# Mutations in a nanobody designed against an HPr family phosphocarrier protein

The target, an HPr family phosphocarrier protein from Lentisphaerota: MASKTVTIQNPHGIHVRPAMLIVKATQGYSGTITVCRPGETEINLNSALALMALALRLGDTVTVCVNGPDEKQKCNEISELIASKFDFPDT

The starting design, a 115-residue nanobody: QVQLQESGGGLVQAGGSLRLSCAVSGIISDDETMYWYRQAPGKQRELVAIIDFDGETVYADSAKGRFTISRDNTKNTVYLQMDNLKPEDTAVYYCNAFDSRADYWGQGTQVTVSS

This is the structural model for those sequences.
Amino acid sequence: MASKTVTIQNPHGIHVRPAMLIVKATQGYSGTITVCRPGETEINLNSALALMALALRLGDTVTVCVNGPDEKQKCNEISELIASKFDFPDT
Amino acid sequence: QVQLQESGGGLVQAGGSLRLSCAVSGIISDDETMYWYRQAPGKQRELVAIIDFDGETVYADSAKGRFTISRDNTKNTVYLQMDNLKPEDTAVYYCNAFDSRADYWGQGTQVTVSS
């Protein structure tokens, strides 16, 4: 299991479009990817609905947990994506 | 103060349709997200559909292809169109608004689907 804690840096938080992009990045991974707020129950990152229910806003922190093949690399990848500035994309 | 009021519930036969409305009164910020939840007797409340401030939508697997969330900002109202209803859709449906300040809930509207 690999884990990493990140801070939301997107100005509008994790709204629908960012949530769908994050979930899309988890598709095809054979292991499990979960996130949680500090002290809260983990949710599986295969569901945009579950991610949206966390109501993550600018400045919130979450912990990403990955269990499976290349879990450390995948954990870093997903963590960086979650901490992206989706509303100000870098082209 | 923000208030949410659901309407449009009722009794319908399986295969039928209903349109739920959530009227929003008061001031919500421009970045609000609107949610429809449902809770069947003896079950946990579950998220059914989401519509973002951009008009982007997300649906639960149980709702995909049958339910459509939409909003009319001129009427400050969010809708849930429910088609091809099944007995499993029987629940109290709640609308929920979440913005940068607070989490707002309606009182709920009962939907009953008979077989």
């Amino acid at each position: 299991m690999a884990s990493k804690t990140v801070t939301i840096q997107n100005p509008h938080g994790i709204h629908v479009r960012p949530a769908m992009l994050i979930v899309k990045a988890t598709q095809g991974y054979s292991g499990t990817i979960t996130v949680c707020r500090p002290g809260e129950t983990e949710i599986n990152l295969n569901s945009a609905l579950a991610l949206m229910a966390l109501a993550l806003r600018l400045g919130d922190t979450v912990t990403v947990c990955v269990n499976g093949p290349d879990e450390k690399q995948k954990c870093n990848e997903i963590s960086e994506l979650i901490a992206s500035k989706f509303d100000f994309p870098d082209t | 103060q923000v208030q949410l009021q659901e309407s449009g519930g009722g009794l319908v036969q399986a295969g039928g349709s209903l349109r739920l409305s959530c009227a929003v009164s008061g001031i919500i910020s421009d970045d609000e997200t609107m949610y429809w939840y449902r809770q069947a007797p003896g079950k946990q409340r579950e998220l059914v559909a989401i519509i973002d401030f951009d008009g982007e939508t997300v649906y639960a697997d149980s709702a995909k292809g049958r339910f459509t969330i939409s909003r009319d900002n001129t009427k400050n109202t969010v809708y849930l169109q429910m088609d091809n209803l099944k007995p499993e859709d029987t629940a109290v449906y709640y609308c929920n608004a979440f913005d940068s300040r607070a989490d707002y809930w309606g009182q709920g509207t009962q939907v009953t689907v008979s077989s």

The site combined target loop residues H12, H15, A55 and R57 with helical residues including V16, L49 and M52. The nanobody's CDR1 met target H12 and M52, its CDR2 spread from H12 and H15 across the hydrophobic V16, L49 and M52, and its CDR3 reached A55 and R57.

All structures and effects on binding were computed, and none was measured. Each design was compared with the reference, the best design up to that point. Numbering runs sequentially along each chain rather than by an antibody scheme, and mutations always refer to the binder.

## D52S and E56W

The consequence of D52S and E56W was weaker predicted binding. In the reference, CDR2 residue D52 hydrogen-bonded to target H15 and the backbone of V16, while E56 rested against V16. Serine is shorter than aspartate and uncharged, so it may have failed to bridge those partners. The variant could not be placed reliably, leaving its contacts unknown.

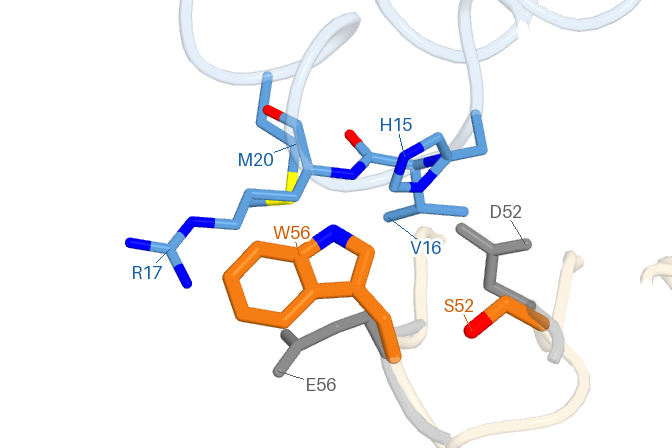
E56W and D52S overlaid on the earlier pose near target H15, V16, R17 and M20, with old side chains gray, new ones orange and target residues blue. Each close-up shows one of several predicted models, with close polar atoms joined by dashes; the discussion ignores those that don't recur across predictions.

## Y35W and Y59P

If Y35W and Y59P were adopted, the target was expected to be held more weakly. Y35 in CDR1 lay against target M52 and hydrogen-bonded to its backbone, whereas Y59 in CDR2 only grazed target L49. Tryptophan could have crowded the interface, or proline could have distorted the strand, but no dependable pose emerged to tell these apart.

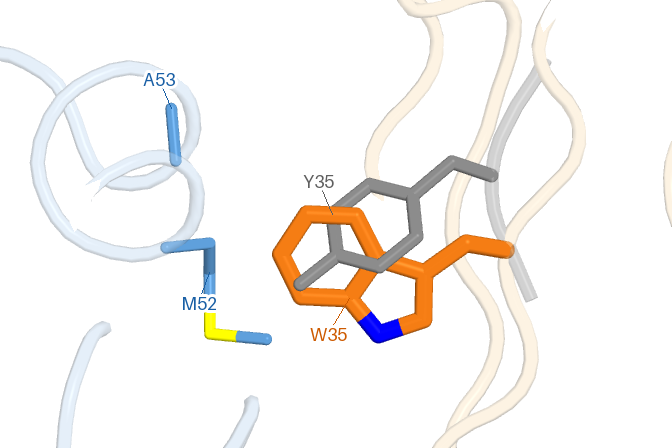
Y35W beside target M52 and A53.

## I50L and D52N

The verdict on I50L and D52N was a predicted destabilization of binding. I50 in CDR2 had nestled against target L49 and M52. Both mutations preserved size, but leucine branches differently and asparagine replaces an acceptor oxygen with a donor group. With the pose uncertain, sensitivity to shape or charge remained only an inference.

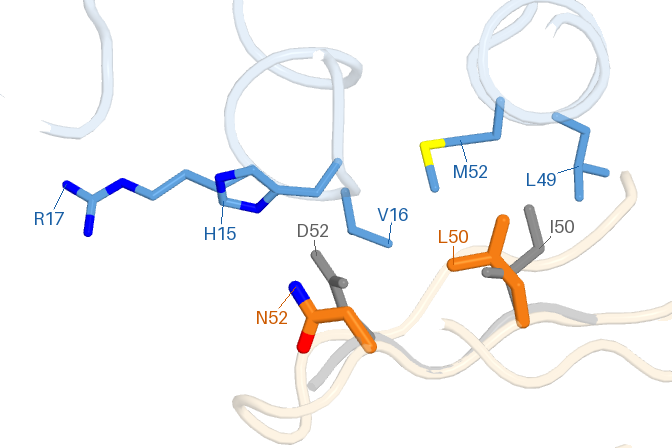
I50L and D52N overlaid on the earlier pose near target H15, V16, R17, L49 and M52.

## Y35M and D54E

For Y35M and D54E, expected binding was far stronger than the reference's. D54 in CDR2 had only brushed target H15. The longer E54 lay against it and formed a salt bridge with target R17, although it also approached the like charge of target D87. M35 kept contact with target M52 but gave up the hydrogen bond, and binder D103 gained a salt bridge with target R57.

The new charge pairs plausibly explained the gain, though neither mutation was tested alone. This design became the reference.

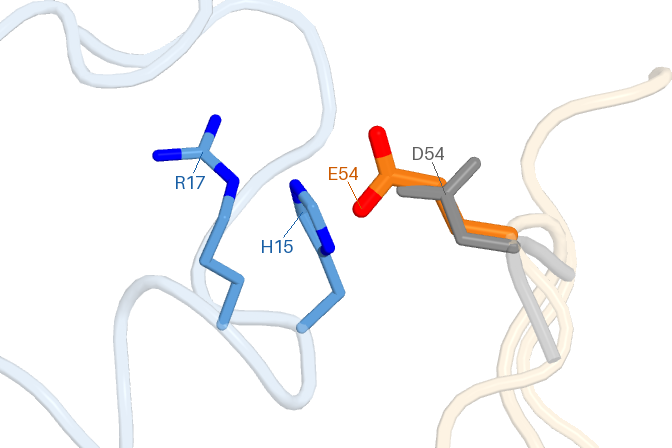
D54E beside target H15 and R17.

## F98V and S100Q

With F98V and S100Q in CDR3, the target was predicted to be engaged better than by the reference. F98 had touched target A55 and R57, and the smaller V98 kept only A55. Q100 settled against R57, which serine had scarcely reached, so glutamine may have compensated for the missing ring. Binder M35 meanwhile drew away from target M52. Both mutations were carried forward.

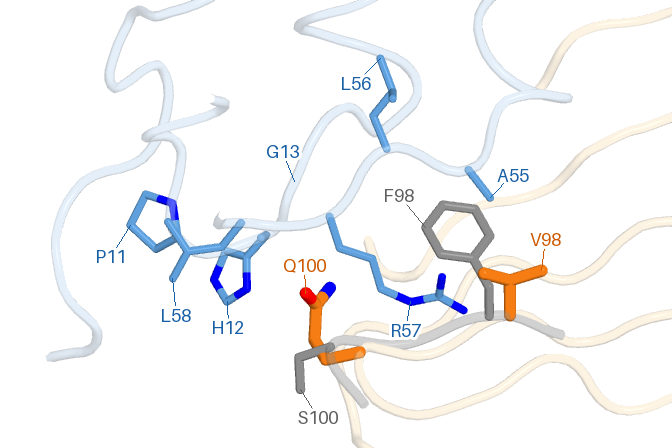
F98V and S100Q near target H12, A55, R57 and L58.

## D31Q and D52E

D31Q and D52E made predicted binding much worse. In the reference, D31 in CDR1 touched and hydrogen-bonded to target H12. Glutamine removed its charge, while E52 kept its own but moved it farther from the backbone. The variant had no trustworthy pose, but the extra length may have misaligned the bonds to target H15 and V16.

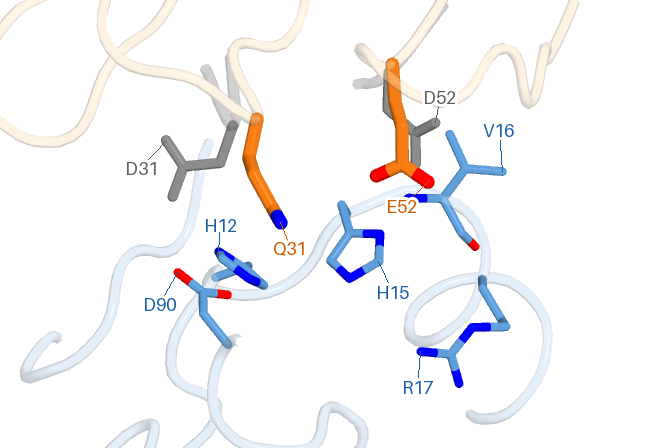
D52E and D31Q overlaid on the earlier pose near target H12, H15, V16 and R17.

## D31L and F53L

Adopting D31L and F53L was expected to loosen the hold on the target greatly. F53 in CDR2 had leaned against target H12 and H15. Leucine could supply neither its flat ring nor the side-chain hydrogen bond of D31, so both mutations probably undermined recognition of H12. The placement was too uncertain to show new contacts.

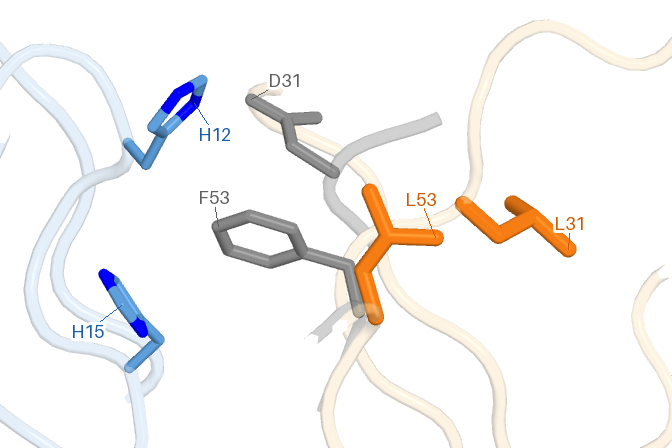
F53L and D31L overlaid on the earlier pose near target H12 and H15.

## F53W and Q100P

F53W and Q100P were judged strongly destabilizing for modelled binding. W53 still met target H12 and H15, and P100 exchanged glutamine's packing against target R57 for a backbone hydrogen bond to it. However, binder D52 and E54 no longer lay snugly against H15, and E54 moved away from target D87. The larger ring may have displaced its neighbors, although proline could also have contributed.

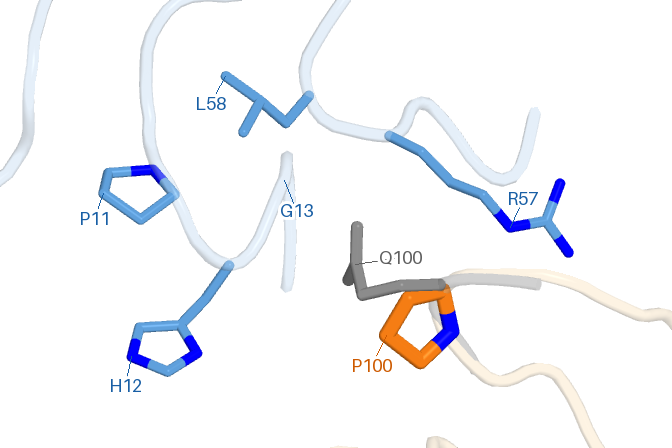
Q100P near target P11, H12, G13, R57 and L58.

## F53I and V58P

For F53I and V58P, expected binding fell far below the reference's. V58 in CDR2 had touched target V16 and L49. Proline removes a backbone NH and may have disturbed the strand facing this hydrophobic patch, while isoleucine took the ring away from the target histidines. No credible pose was available to check either explanation.

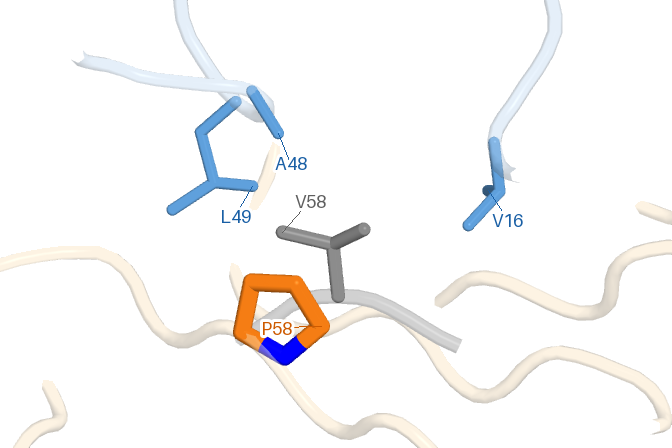
V58P beside target V16, A48 and L49.

## F53L and E56D

With F53L and E56D, predicted engagement was much poorer than the reference's. Aspartate retained the charge of E56 but offered less chain to rest on target V16. The binder's position was unresolved, and the recurrence of F53L with a different partner cast suspicion on the loss of the ring.

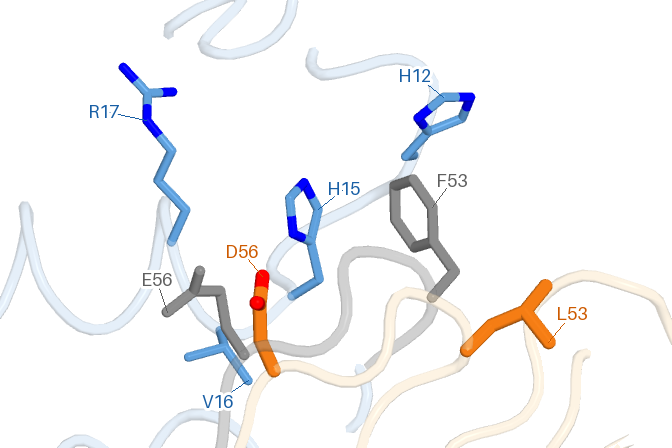
E56D and F53L near target H12, H15, V16 and R17.

## F53N and E54L

F53N and E54L sharply worsened predicted binding. Asparagine offered target H12 and H15 a small polar group in place of an aromatic face, and leucine could not form the salt bridge to target R17. The pose was unreliable, but removing the charge near target D87 evidently did not offset these changes.

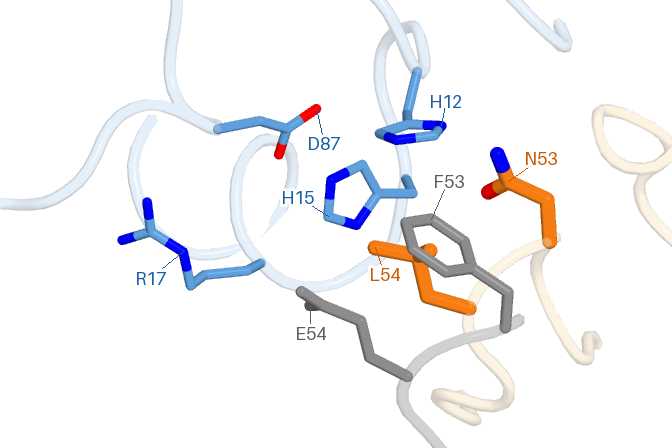
E54L and F53N near target H12, H15, R17 and D87.

## D31Q and E56Q

Had D31Q and E56Q been adopted, the modelled hold on the target would have been far weaker. Q31 still touched and hydrogen-bonded to target H12, and Q56 still met target V16. Binder E54 drew away from target H15 and D87. These modest shifts did not explain so large a drop, though losing acidic groups near a site containing target R17 may have mattered.

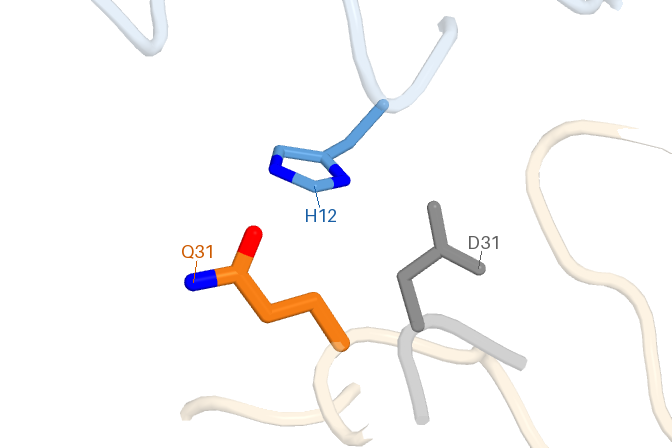
D31Q beside target H12.

## F53L and R101F

The verdict on F53L and R101F was a large predicted loss of binding. R101 in CDR3 had only skimmed target R57, and phenylalanine removed a positive charge from beside that arginine. The complex could not be modelled with assurance. F53L again seemed the likelier cause, since it altered a residue in closer contact with the target.

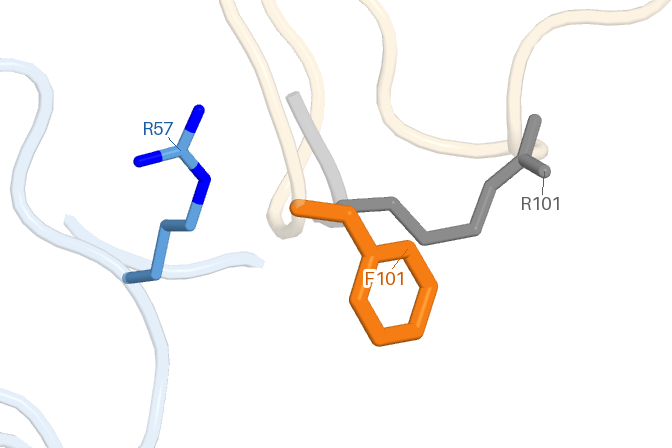
R101F overlaid on the earlier pose near target R57.

## D52S and Y59N

For D52S and Y59N, binding was expected to be much weaker than the reference's. Y59 had little contact with target L49 to lose, whereas serine removed the carboxylate facing target H15 and V16. Although no firm pose resulted, the outcome fitted a need for both the length and the charge of aspartate.

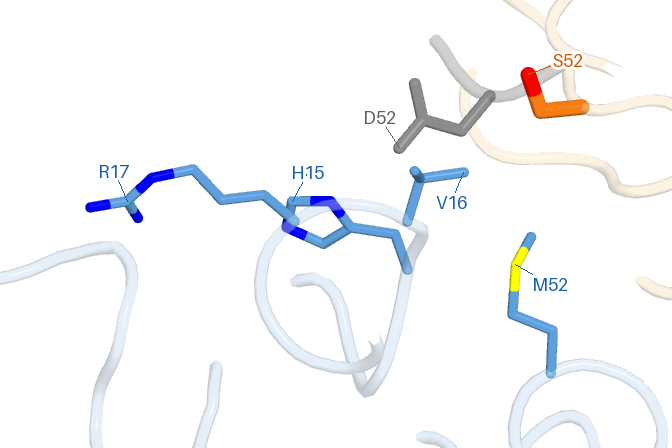
D52S near target H15, V16, R17 and M52.

## I50K and F53I

With I50K and F53I, the target was predicted to be engaged far less well. Lysine put a charge where isoleucine had met target L49 and M52, and burying it would probably have been costly. The ring facing target H12 and H15 was also gone, and the doubtful pose left the two effects unseparated.

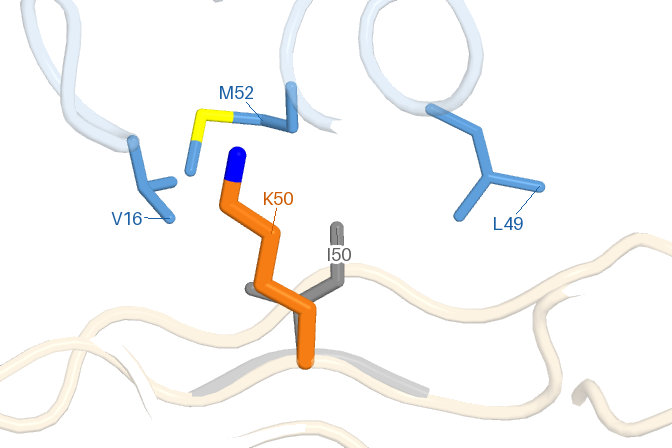
I50K overlaid on the earlier pose near target V16, L49 and M52.

## M35Y and A102N

M35Y and A102N improved predicted binding. M35 had retained only a glancing contact with target M52, and the restored tyrosine recovered both the packing and the hydrogen bond to its backbone. In CDR3, N102 made the same backbone hydrogen bond to target R57 as alanine had. The contacts pointed to tyrosine as the likelier source of the gain, without isolating it. This design became the reference.

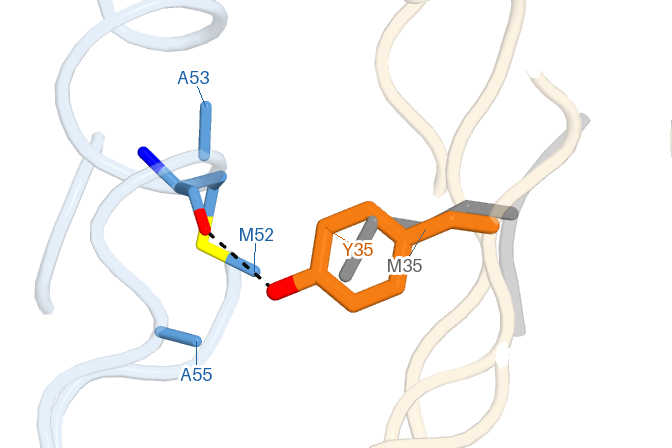
M35Y beside target M52, A53 and A55.

## F53Q and E56W

If F53Q and E56W were adopted, the target was expected to be held much more weakly. W56 extended from target V16 to R17, but Q53 made no lasting contact with the target. Binder D52 lost its hydrogen bond to target H15, and E54 withdrew from H15 and target D87. The added surface apparently could not compensate for loosening around the histidines.

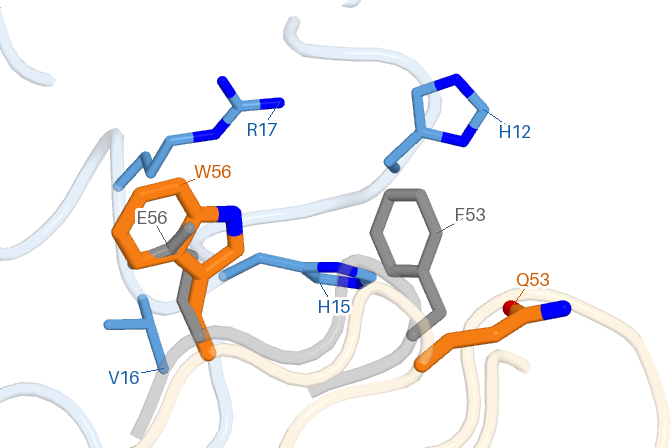
E56W and F53Q near target H12, H15, V16 and R17.

## The final design

The best design overall was the one obtained with M35Y and A102N: QVQLQESGGGLVQAGGSLRLSCAVSGIISDDETMYWYRQAPGKQRELVAIIDFEGETVYADSAKGRFTISRDNTKNTVYLQMDNLKPEDTAVYYCNAVDQRNDYWGQGTQVTVSS

It differed from the start by D54E, F98V, S100Q and A102N, and its predicted binding was far stronger, with a confidently modelled interface. Q100 now lay against target H12 and hydrogen-bonded to the backbones of H12 and L58, while framework residue L47 touched target L49 and A53.

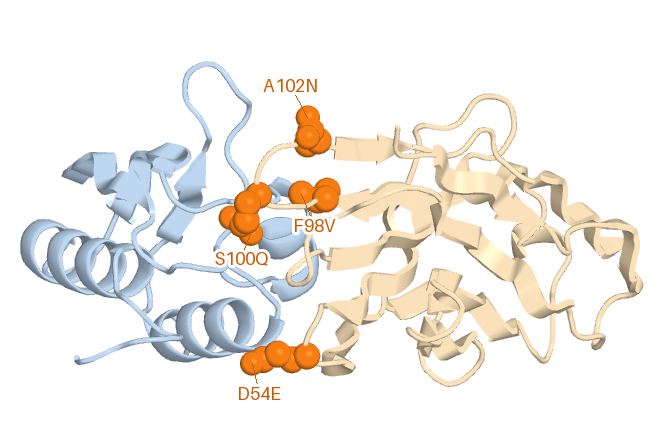
The whole final complex, with the target pale blue, the binder pale orange and side chains that differ from the start as orange spheres.

## What the predictions favored

Around target H12, H15, V16 and R17, the predictions favored aspartate at binder position 52 for hydrogen bonding, phenylalanine at 53 against the histidines, and glutamate at 54 to reach R17. Keeping acidic D31 and E56 was also favored. Every design that replaced D52 or F53 fared worse, even with a similar side chain, although each carried a second mutation.

The hydrophobic patch of target V16, L49 and M52 suited aliphatic side chains at binder positions 47, 50 and 58, with tyrosine at 35 bonding to the M52 backbone. Near target A55 and R57, the favored CDR3 combined a small hydrophobic residue at 98, glutamine at 100, and backbone hydrogen bonds from 99 and 102.

The predictions argued against neutralizing the acidic residues, placing a charge at 50, or introducing proline or tryptophan at the positions tried. Because mutations came in pairs, these preferences remained inferences about individual residues.